Biochemist: A tyrosine on the target, a bacterial MerR DNA-binding transcriptional regulator, has much of our minibinder's first helix gathered around it.

The target sequence is MIWAMTTSTYLTPAQAVEESGFSLDTLRYYERIGLLGTVERSSSGHRRFTQDDLEWLGMLRCLRETGMPIAEMFRFAELVRAGEETYPERLAVLEEHNEQVEAQIANLRQQQRLIHAKIGFYRTALH

The binder starts as MSEKEEIKEIARDEDDLKTLEGLLEIRDYLKKNGKKASEKAYEEFPSAPSYVVKFAIDNVFGKQ

Backbone model:
């Protein structure tokens, strides 16, 4: 017997946790406050995540991991939900955030130079 | 109390915690005073960014 229908790709809560890198508590809370849109439910009432949910969660993960304050994540989410007319504002939010990311990179490079100097010191001391 | 504990685990720093606590306060105000108080919420929470107030309104009443 061959499966004759295309199965929609849904993820269980456990799969969504694994794929997104968010804890289940975070996913539930993001849904509760509206940062993650209403997640579909199976016939049994369990959450099932779509590929679109995972793409959005990937964006949220990126913004969070690069240090975007949750207030700015709210701002970005509201802009996305308002439709394409907000593209200029979305761009401005991301450009401003990217300036902060560039500052983080510069700081990390500076800290890395100190680490490299200490590595050299200890390599010499071992000889 | 449970939600207050959840926001402590979700917040990455003090600024996030402040934002989430503010969200809870704004939501409680909106639930108490109803949808017609939405415009007044901006005046009632002047230290909150306007988009946090808007986010709370949409959370309680749904997007209109």
């Amino acid at each position: 017997m061959i499966w004759a229908m295309t199965t929609s790709t849904y993820l269980t809560p456990a799969q969504a946790v694994e794929e997104s890198g968010f804890s289940l508590d975070t996913l539930r809370y993001y849904e509760r406050i509206g940062l993650l849109g209403t997640v579909e439910r199976s016939s049994s009432g369990h959450r099932r995540f779509t590929q679109d949910d995972l793409e959005w969660l990937g964006m949220l993960r990126c913004l969070r991991e690069t240090g975007m304050p949750i207030a700015e994540m709210f701002r970005f989410a509201e802009l996305v939900r308002a439709g394409e007319e907000t593209y200029p504002e979305r761009l401005a939010v991301l450009e401003e955030h990217n300036e902060q990311v560039e500052a983080q990179i510069a700081n990390l490079r500076q800290q890395q130079r100190l680490i490299h100097a200490k590595i050299g010191f200890y390599r010499t001391a071992l000889h | 109390m449970s939600e207050k504990e959840e926001i402590k685990e979700i917040a990455r720093d003090e600024d996030d915690l402040k934002t989430l606590e503010g969200l809870l306060e704004i939501r409680d105000y909106l639930k108490k005073n109803g949808k017609k108080a939405s415009e007044k919420a901006y005046e009632e929470f002047p230290s909150a960014p306007s988009y946090v107030v808007k986010f709370a309104i949409d959370n309680v009443f749904g997007k209109q």

What surrounds that tyrosine?

Structural biologist: That is target Y29. Binder helix 1 also reaches target R32 and R64, helix 2 covers target I70 and F74, and helix 4 spans target I33 and E78. All structures and binding effects here are computed from modelled interfaces, not measured.

Biochemist: What do the binder mutations E9L and R12Q do?

Structural biologist: They are expected to make a stronger binder, and both stay. In helix 1, L9 removes an acid near target D25. In the following loop, Q12 still touches target R64, without arginine's positive charge, and binder D16 gains a salt bridge to that residue. Less repulsion is the likely benefit.

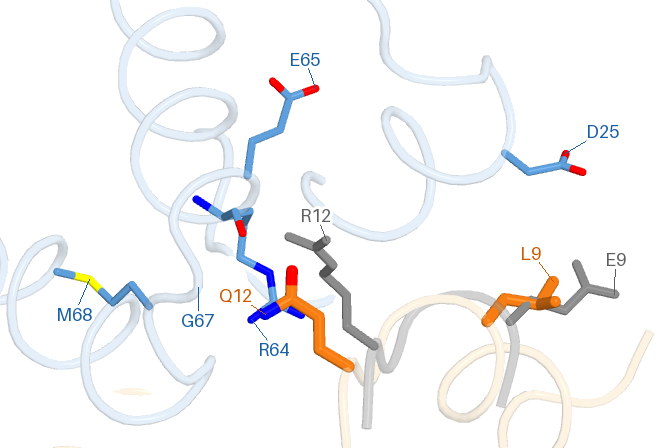
R12Q and E9L near target D25 and R64, with old side chains gray, new ones orange and target residues blue. These views use one predicted model apiece and draw its polar contacts as dashes; the text follows the consensus of the predictions, so the two can differ.

Biochemist: How about E3M with A11V?

Structural biologist: A much weaker binder is predicted, with no reliable placement on the target. Binder E3 hydrogen-bonds to target Y29 and pairs with target R32, which methionine cannot reproduce, though A11V may also matter.

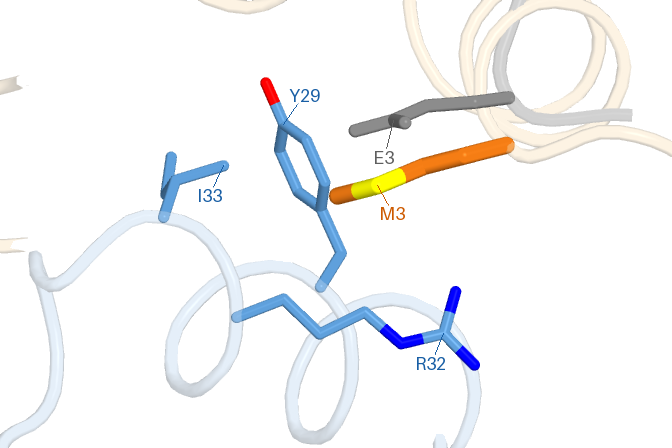
E3M beside target Y29 and R32.

Biochemist: And I10V, D13N, L24A and S38T?

Structural biologist: This is expected to be a stronger binder and becomes the best design so far. The smaller V10 leaves target T26 but stays against Y29 and Y30, while the other mutated residues make no lasting contact. Binder L9 and Q12 gain hydrogen bonds to target R64, perhaps outweighing the salt bridges that binder E3 and D16 lose.

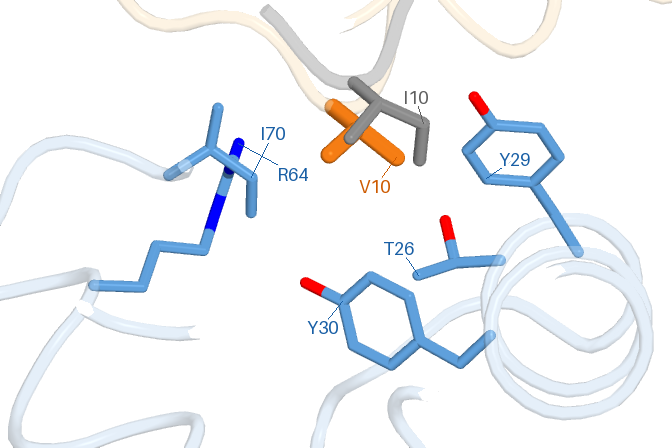
I10V among target T26, Y29, Y30 and R64.

Biochemist: What comes of E3D, E6R and D58A?

Structural biologist: The prediction is a far weaker binder. D3 pairs with target R32, but R6 now puts a positive charge beside that arginine, despite bridging to target D25. In helix 4, A58 removes an acid near target E78, yet binder K54 loses its salt bridge there.

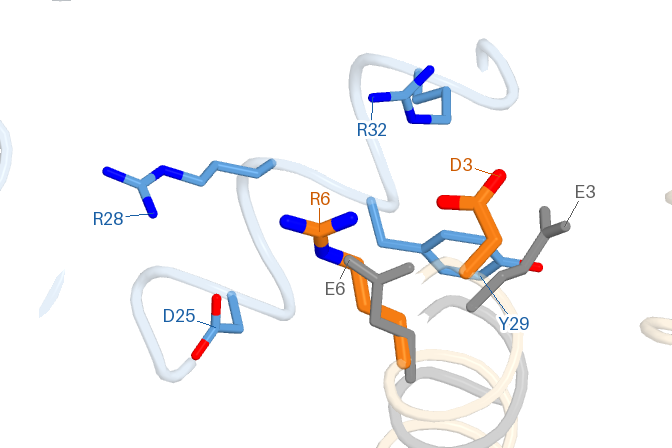
E6R and E3D near target D25, Y29 and R32.

Biochemist: The next round has V10Y, R27Y and F55V.

Structural biologist: Expect a weaker binder. Y10 adds hydrogen bonds to target T26, and Y27 bonds to the backbone of target I33 instead of R32. However, the short V55 no longer reaches target I33 and L35, which may offset those gains.

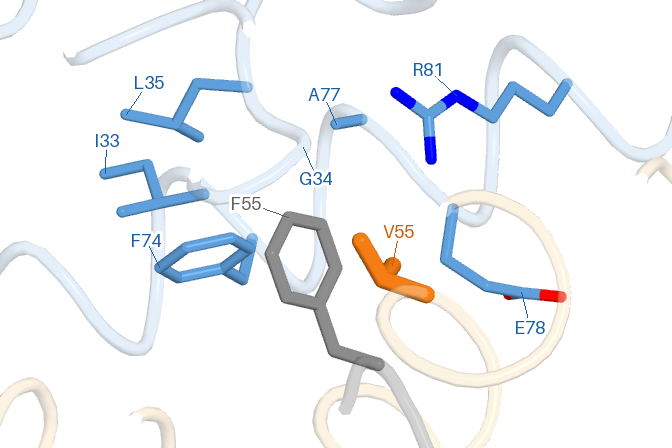
F55V facing target I33, G34, L35 and F74.

Biochemist: What about Y51K, V52M and D58N in helix 4?

Structural biologist: They give a weaker predicted binder. Binder Y51 rests on target A71 and R75 and hydrogen-bonds to E72. Lysine trades all that for a probably repulsive approach to target R75.

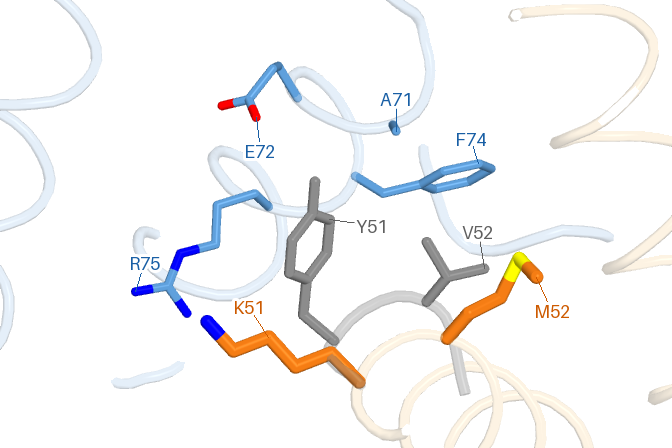
Y51K and V52M near target A71, E72, F74 and R75.

Biochemist: And E6R, L9Q, Q12L and D16N?

Structural biologist: That is expected to be a much weaker binder, and its position is uncertain. Possible causes include reversing the charge facing target R32 and altering binder D16, which hydrogen-bonds to the backbone of target I70.

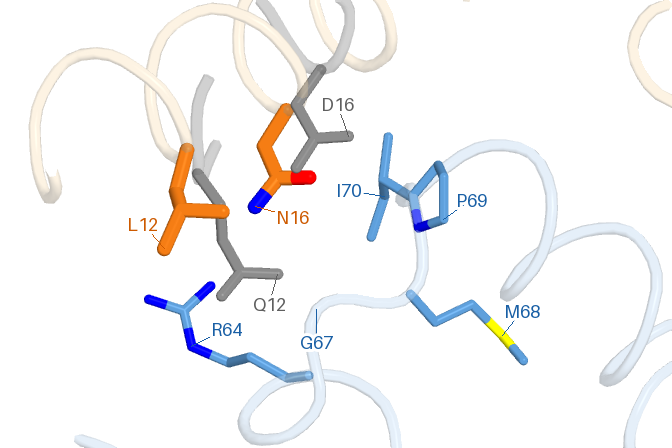
D16N and Q12L, laid onto the earlier design's pose, near target R64 and I70.

Biochemist: How do M1V, V10M and L23F fare?

Structural biologist: The variant is modelled as a weaker binder. M10 extends to target I33 and I70, while V1 and F23 keep the same partners. Binder E6 and R27 lose their bonds to target R32, so the added bulk may shift the fit.

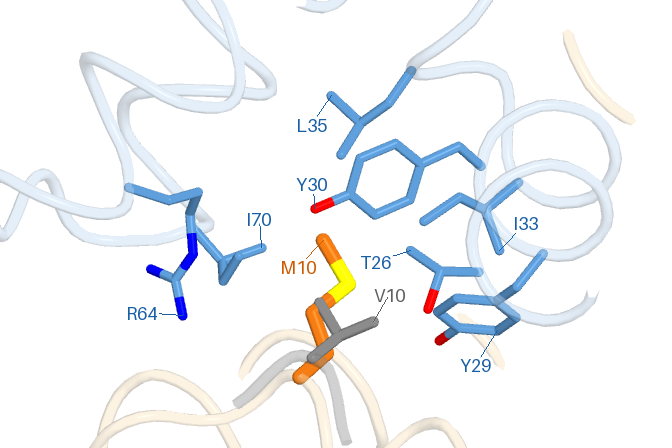
V10M among target Y29, Y30, I33 and I70.

Biochemist: Then D16F, R27L, Y51F and K63G?

Structural biologist: A far weaker binder is expected, without a dependable bound arrangement. The original side chains hydrogen-bond to target I70, R32, E72 and R81, respectively. None of the new ones can, which plausibly explains it.

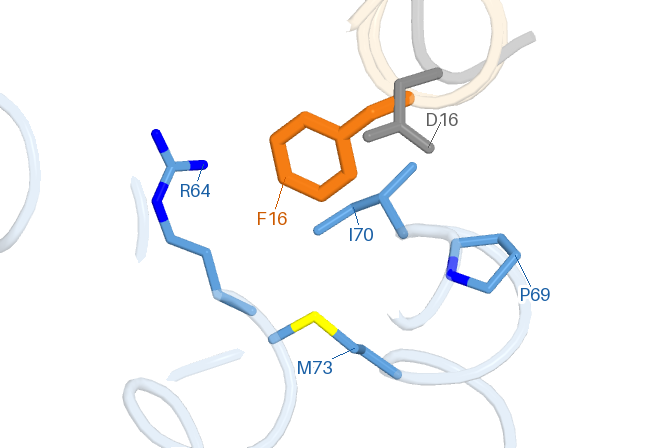
D16F, laid onto the earlier design's pose, near target R64, P69 and I70.

Biochemist: What happens with S2T, A48Q and F55R?

Structural biologist: They yield a stronger predicted binder and are carried forward. T2 and Q48 sit in loops without stable target contact. R55 gives up phenylalanine's contact with target I33 and L35, keeps G34 and F74, and forms a salt bridge with target E78. That pairing probably helps despite nearby target R81, although no variant isolates it.

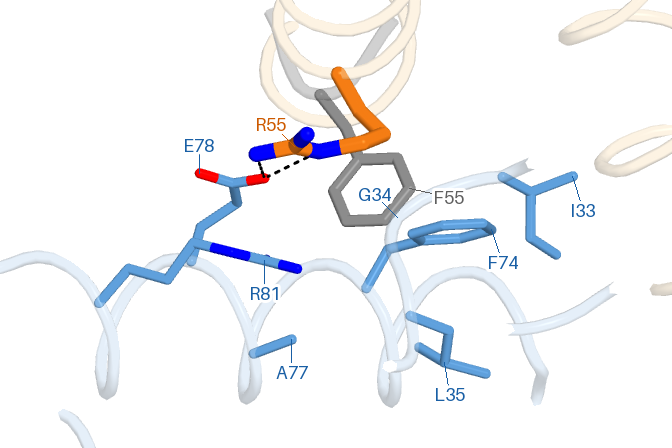
F55R near target G34, F74, E78 and R81.

Biochemist: And E6K with T19D?

Structural biologist: The expectation is a much weaker binder, with no trustworthy pose. K6 reverses the charge facing target R32, and D19 would press an acid against nonpolar target I70, A71 and F74. Either could be costly.

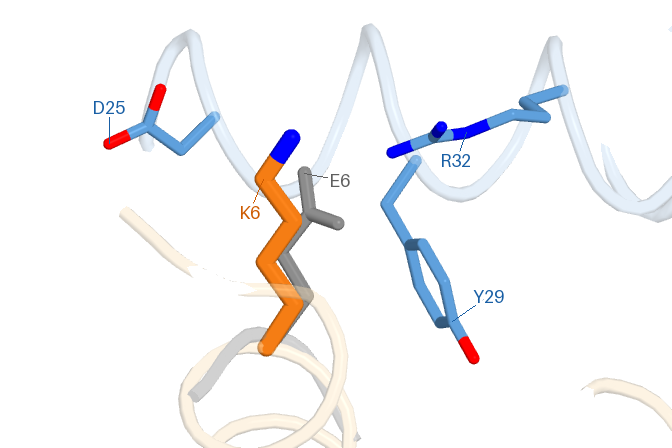
E6K beside target D25, Y29 and R32.

Biochemist: What do M1L and Q12V bring?

Structural biologist: A far weaker binder, by prediction. L1 touches target D25 as methionine does, but V12 only grazes target R64 and loses glutamine's hydrogen bond to its backbone. Binder N59 also leaves target I33. I suspect the lost loop anchor matters.

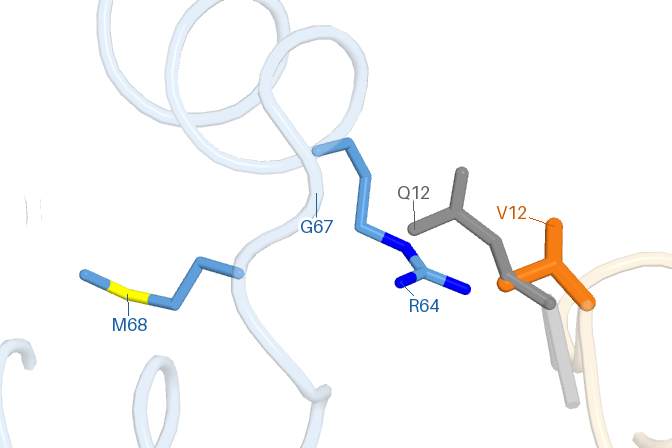
Q12V beside target R64, G67 and M68.

Biochemist: How about M1H, V10M and Y51E?

Structural biologist: This is expected to be a much weaker binder, and it cannot be placed reliably. Replacing the ring that lies on target A71 and R75 may hurt, as may enlarging binder position 10.

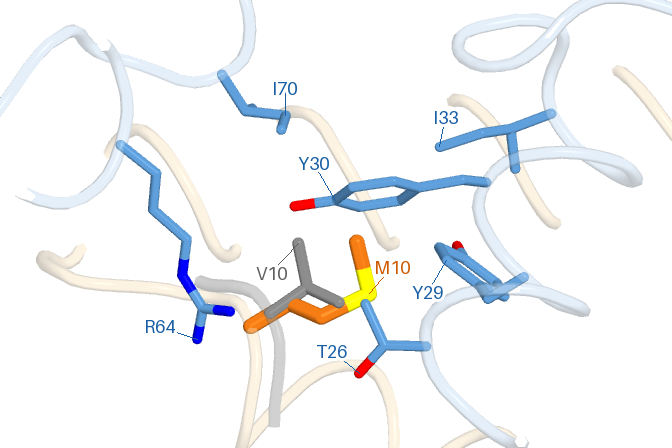
V10M near target Y29, Y30, R64 and I70.

Biochemist: This round combines E6K, I7L and A24L.

Structural biologist: It comes out as a weaker predicted binder. L7 settles against target Y29 and L24 brushes it, but K6 replaces the salt bridge to target R32 with a like-charge encounter. Repulsion there would fit every round with a basic residue at binder position 6.

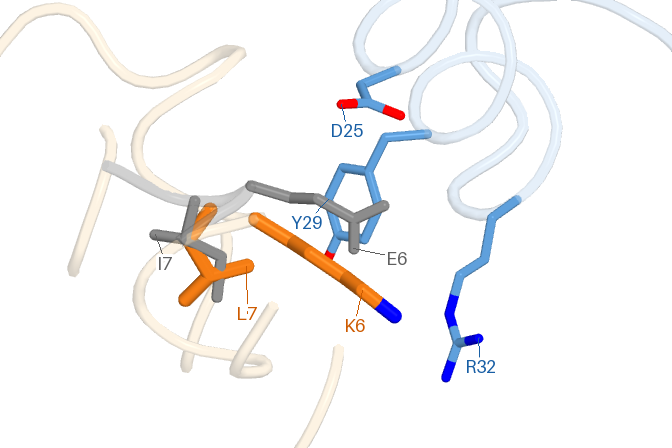
E6K and I7L around target D25, Y29 and R32.

Biochemist: And V10E, Q12K, T19E and N59D?

Structural biologist: Expect a far weaker binder, with no well-defined complex. The new acids would meet target Y29, I70 and I33, where shedding water is probably costly, and K12 would put positive charge back beside target R64.

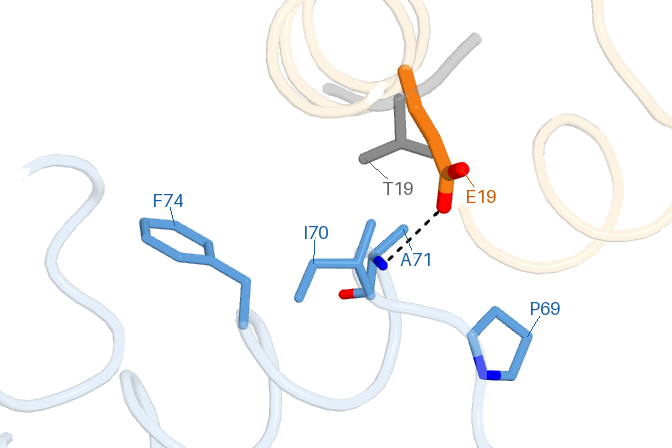
T19E against target I70, A71 and F74.

Biochemist: What follows from Y51I, R55H and N59H?

Structural biologist: The modelling points to a weaker binder. I51 lacks the hydrogen bond to target E72, and H55 makes a hydrogen bond to target E78 in place of a salt bridge. H59 spreads across target R32, I33 and G34, apparently without compensating.

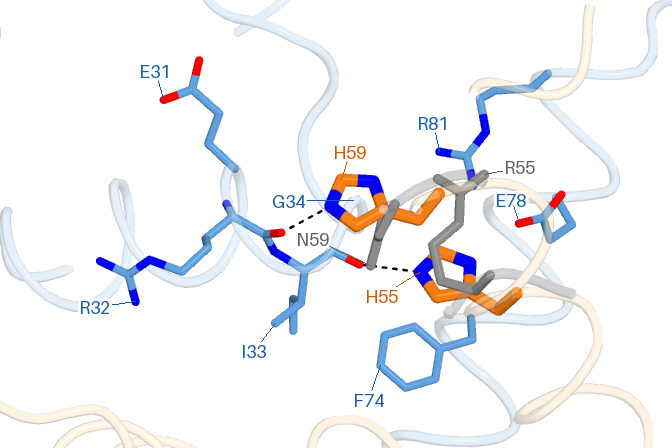
R55H and N59H near target R32, I33, G34 and E78.

Biochemist: And T2S, I7L and L9E?

Structural biologist: Against the best design so far, a weaker binder is expected. S2 stays off the interface, L7 leans on target Y29, and E9 keeps the backbone hydrogen bond to target R64. These contacts don't explain the decline.

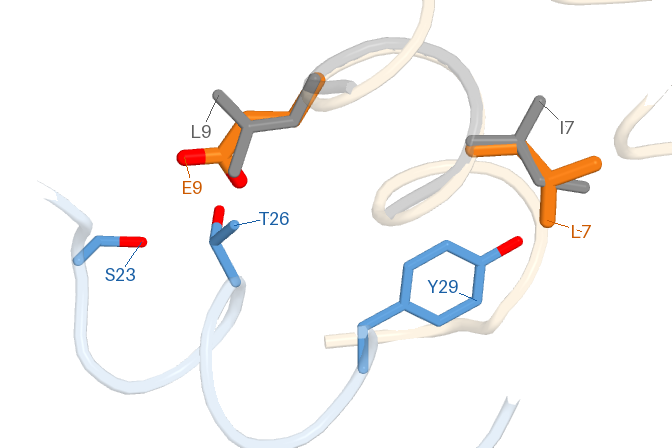
L9E and I7L near target S23, T26 and Y29.

Biochemist: Which design is best overall?

Structural biologist: The one carrying S2T, E9L, I10V, R12Q, D13N, L24A, S38T, A48Q and F55R. It is expected to be a much stronger binder than the start, and its interface is modelled with confidence.

Its sequence is MTEKEEIKLVAQNEDDLKTLEGLAEIRDYLKKNGKKATEKAYEEFPSQPSYVVKRAIDNVFGKQ

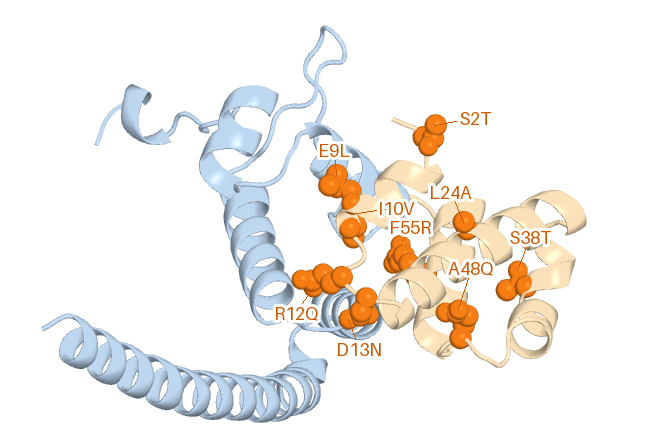
The final complex, with the target pale blue, the binder pale orange and side chains that differ from the start as orange spheres.

Biochemist: So what does this target want from a binder?

Structural biologist: Mutations come in groups here, so individual preferences are inferences. In helix 1 and its loop, the predictions favor an acid at binder position 6 for target R32, a compact hydrophobic residue at 10 for target Y29 and Y30, and uncharged L9 and Q12 hydrogen-bonding to target R64. In helix 2, they favor keeping D16 on the backbone of target I70, with uncharged T19, L20 and L23 over the nonpolar patch around target I70 and F74. In helix 4, they favor Y51 for its ring and hydroxyl, basic K54 and R55 for target E78, and N59 bonded to the backbone of target I33.

They disfavor positive charge at binder positions 6, 12 and 51, acids at 10 and 19, extra bulk at 10, and nonpolar replacements for the hydrogen-bonding side chains at 12, 16 and 51.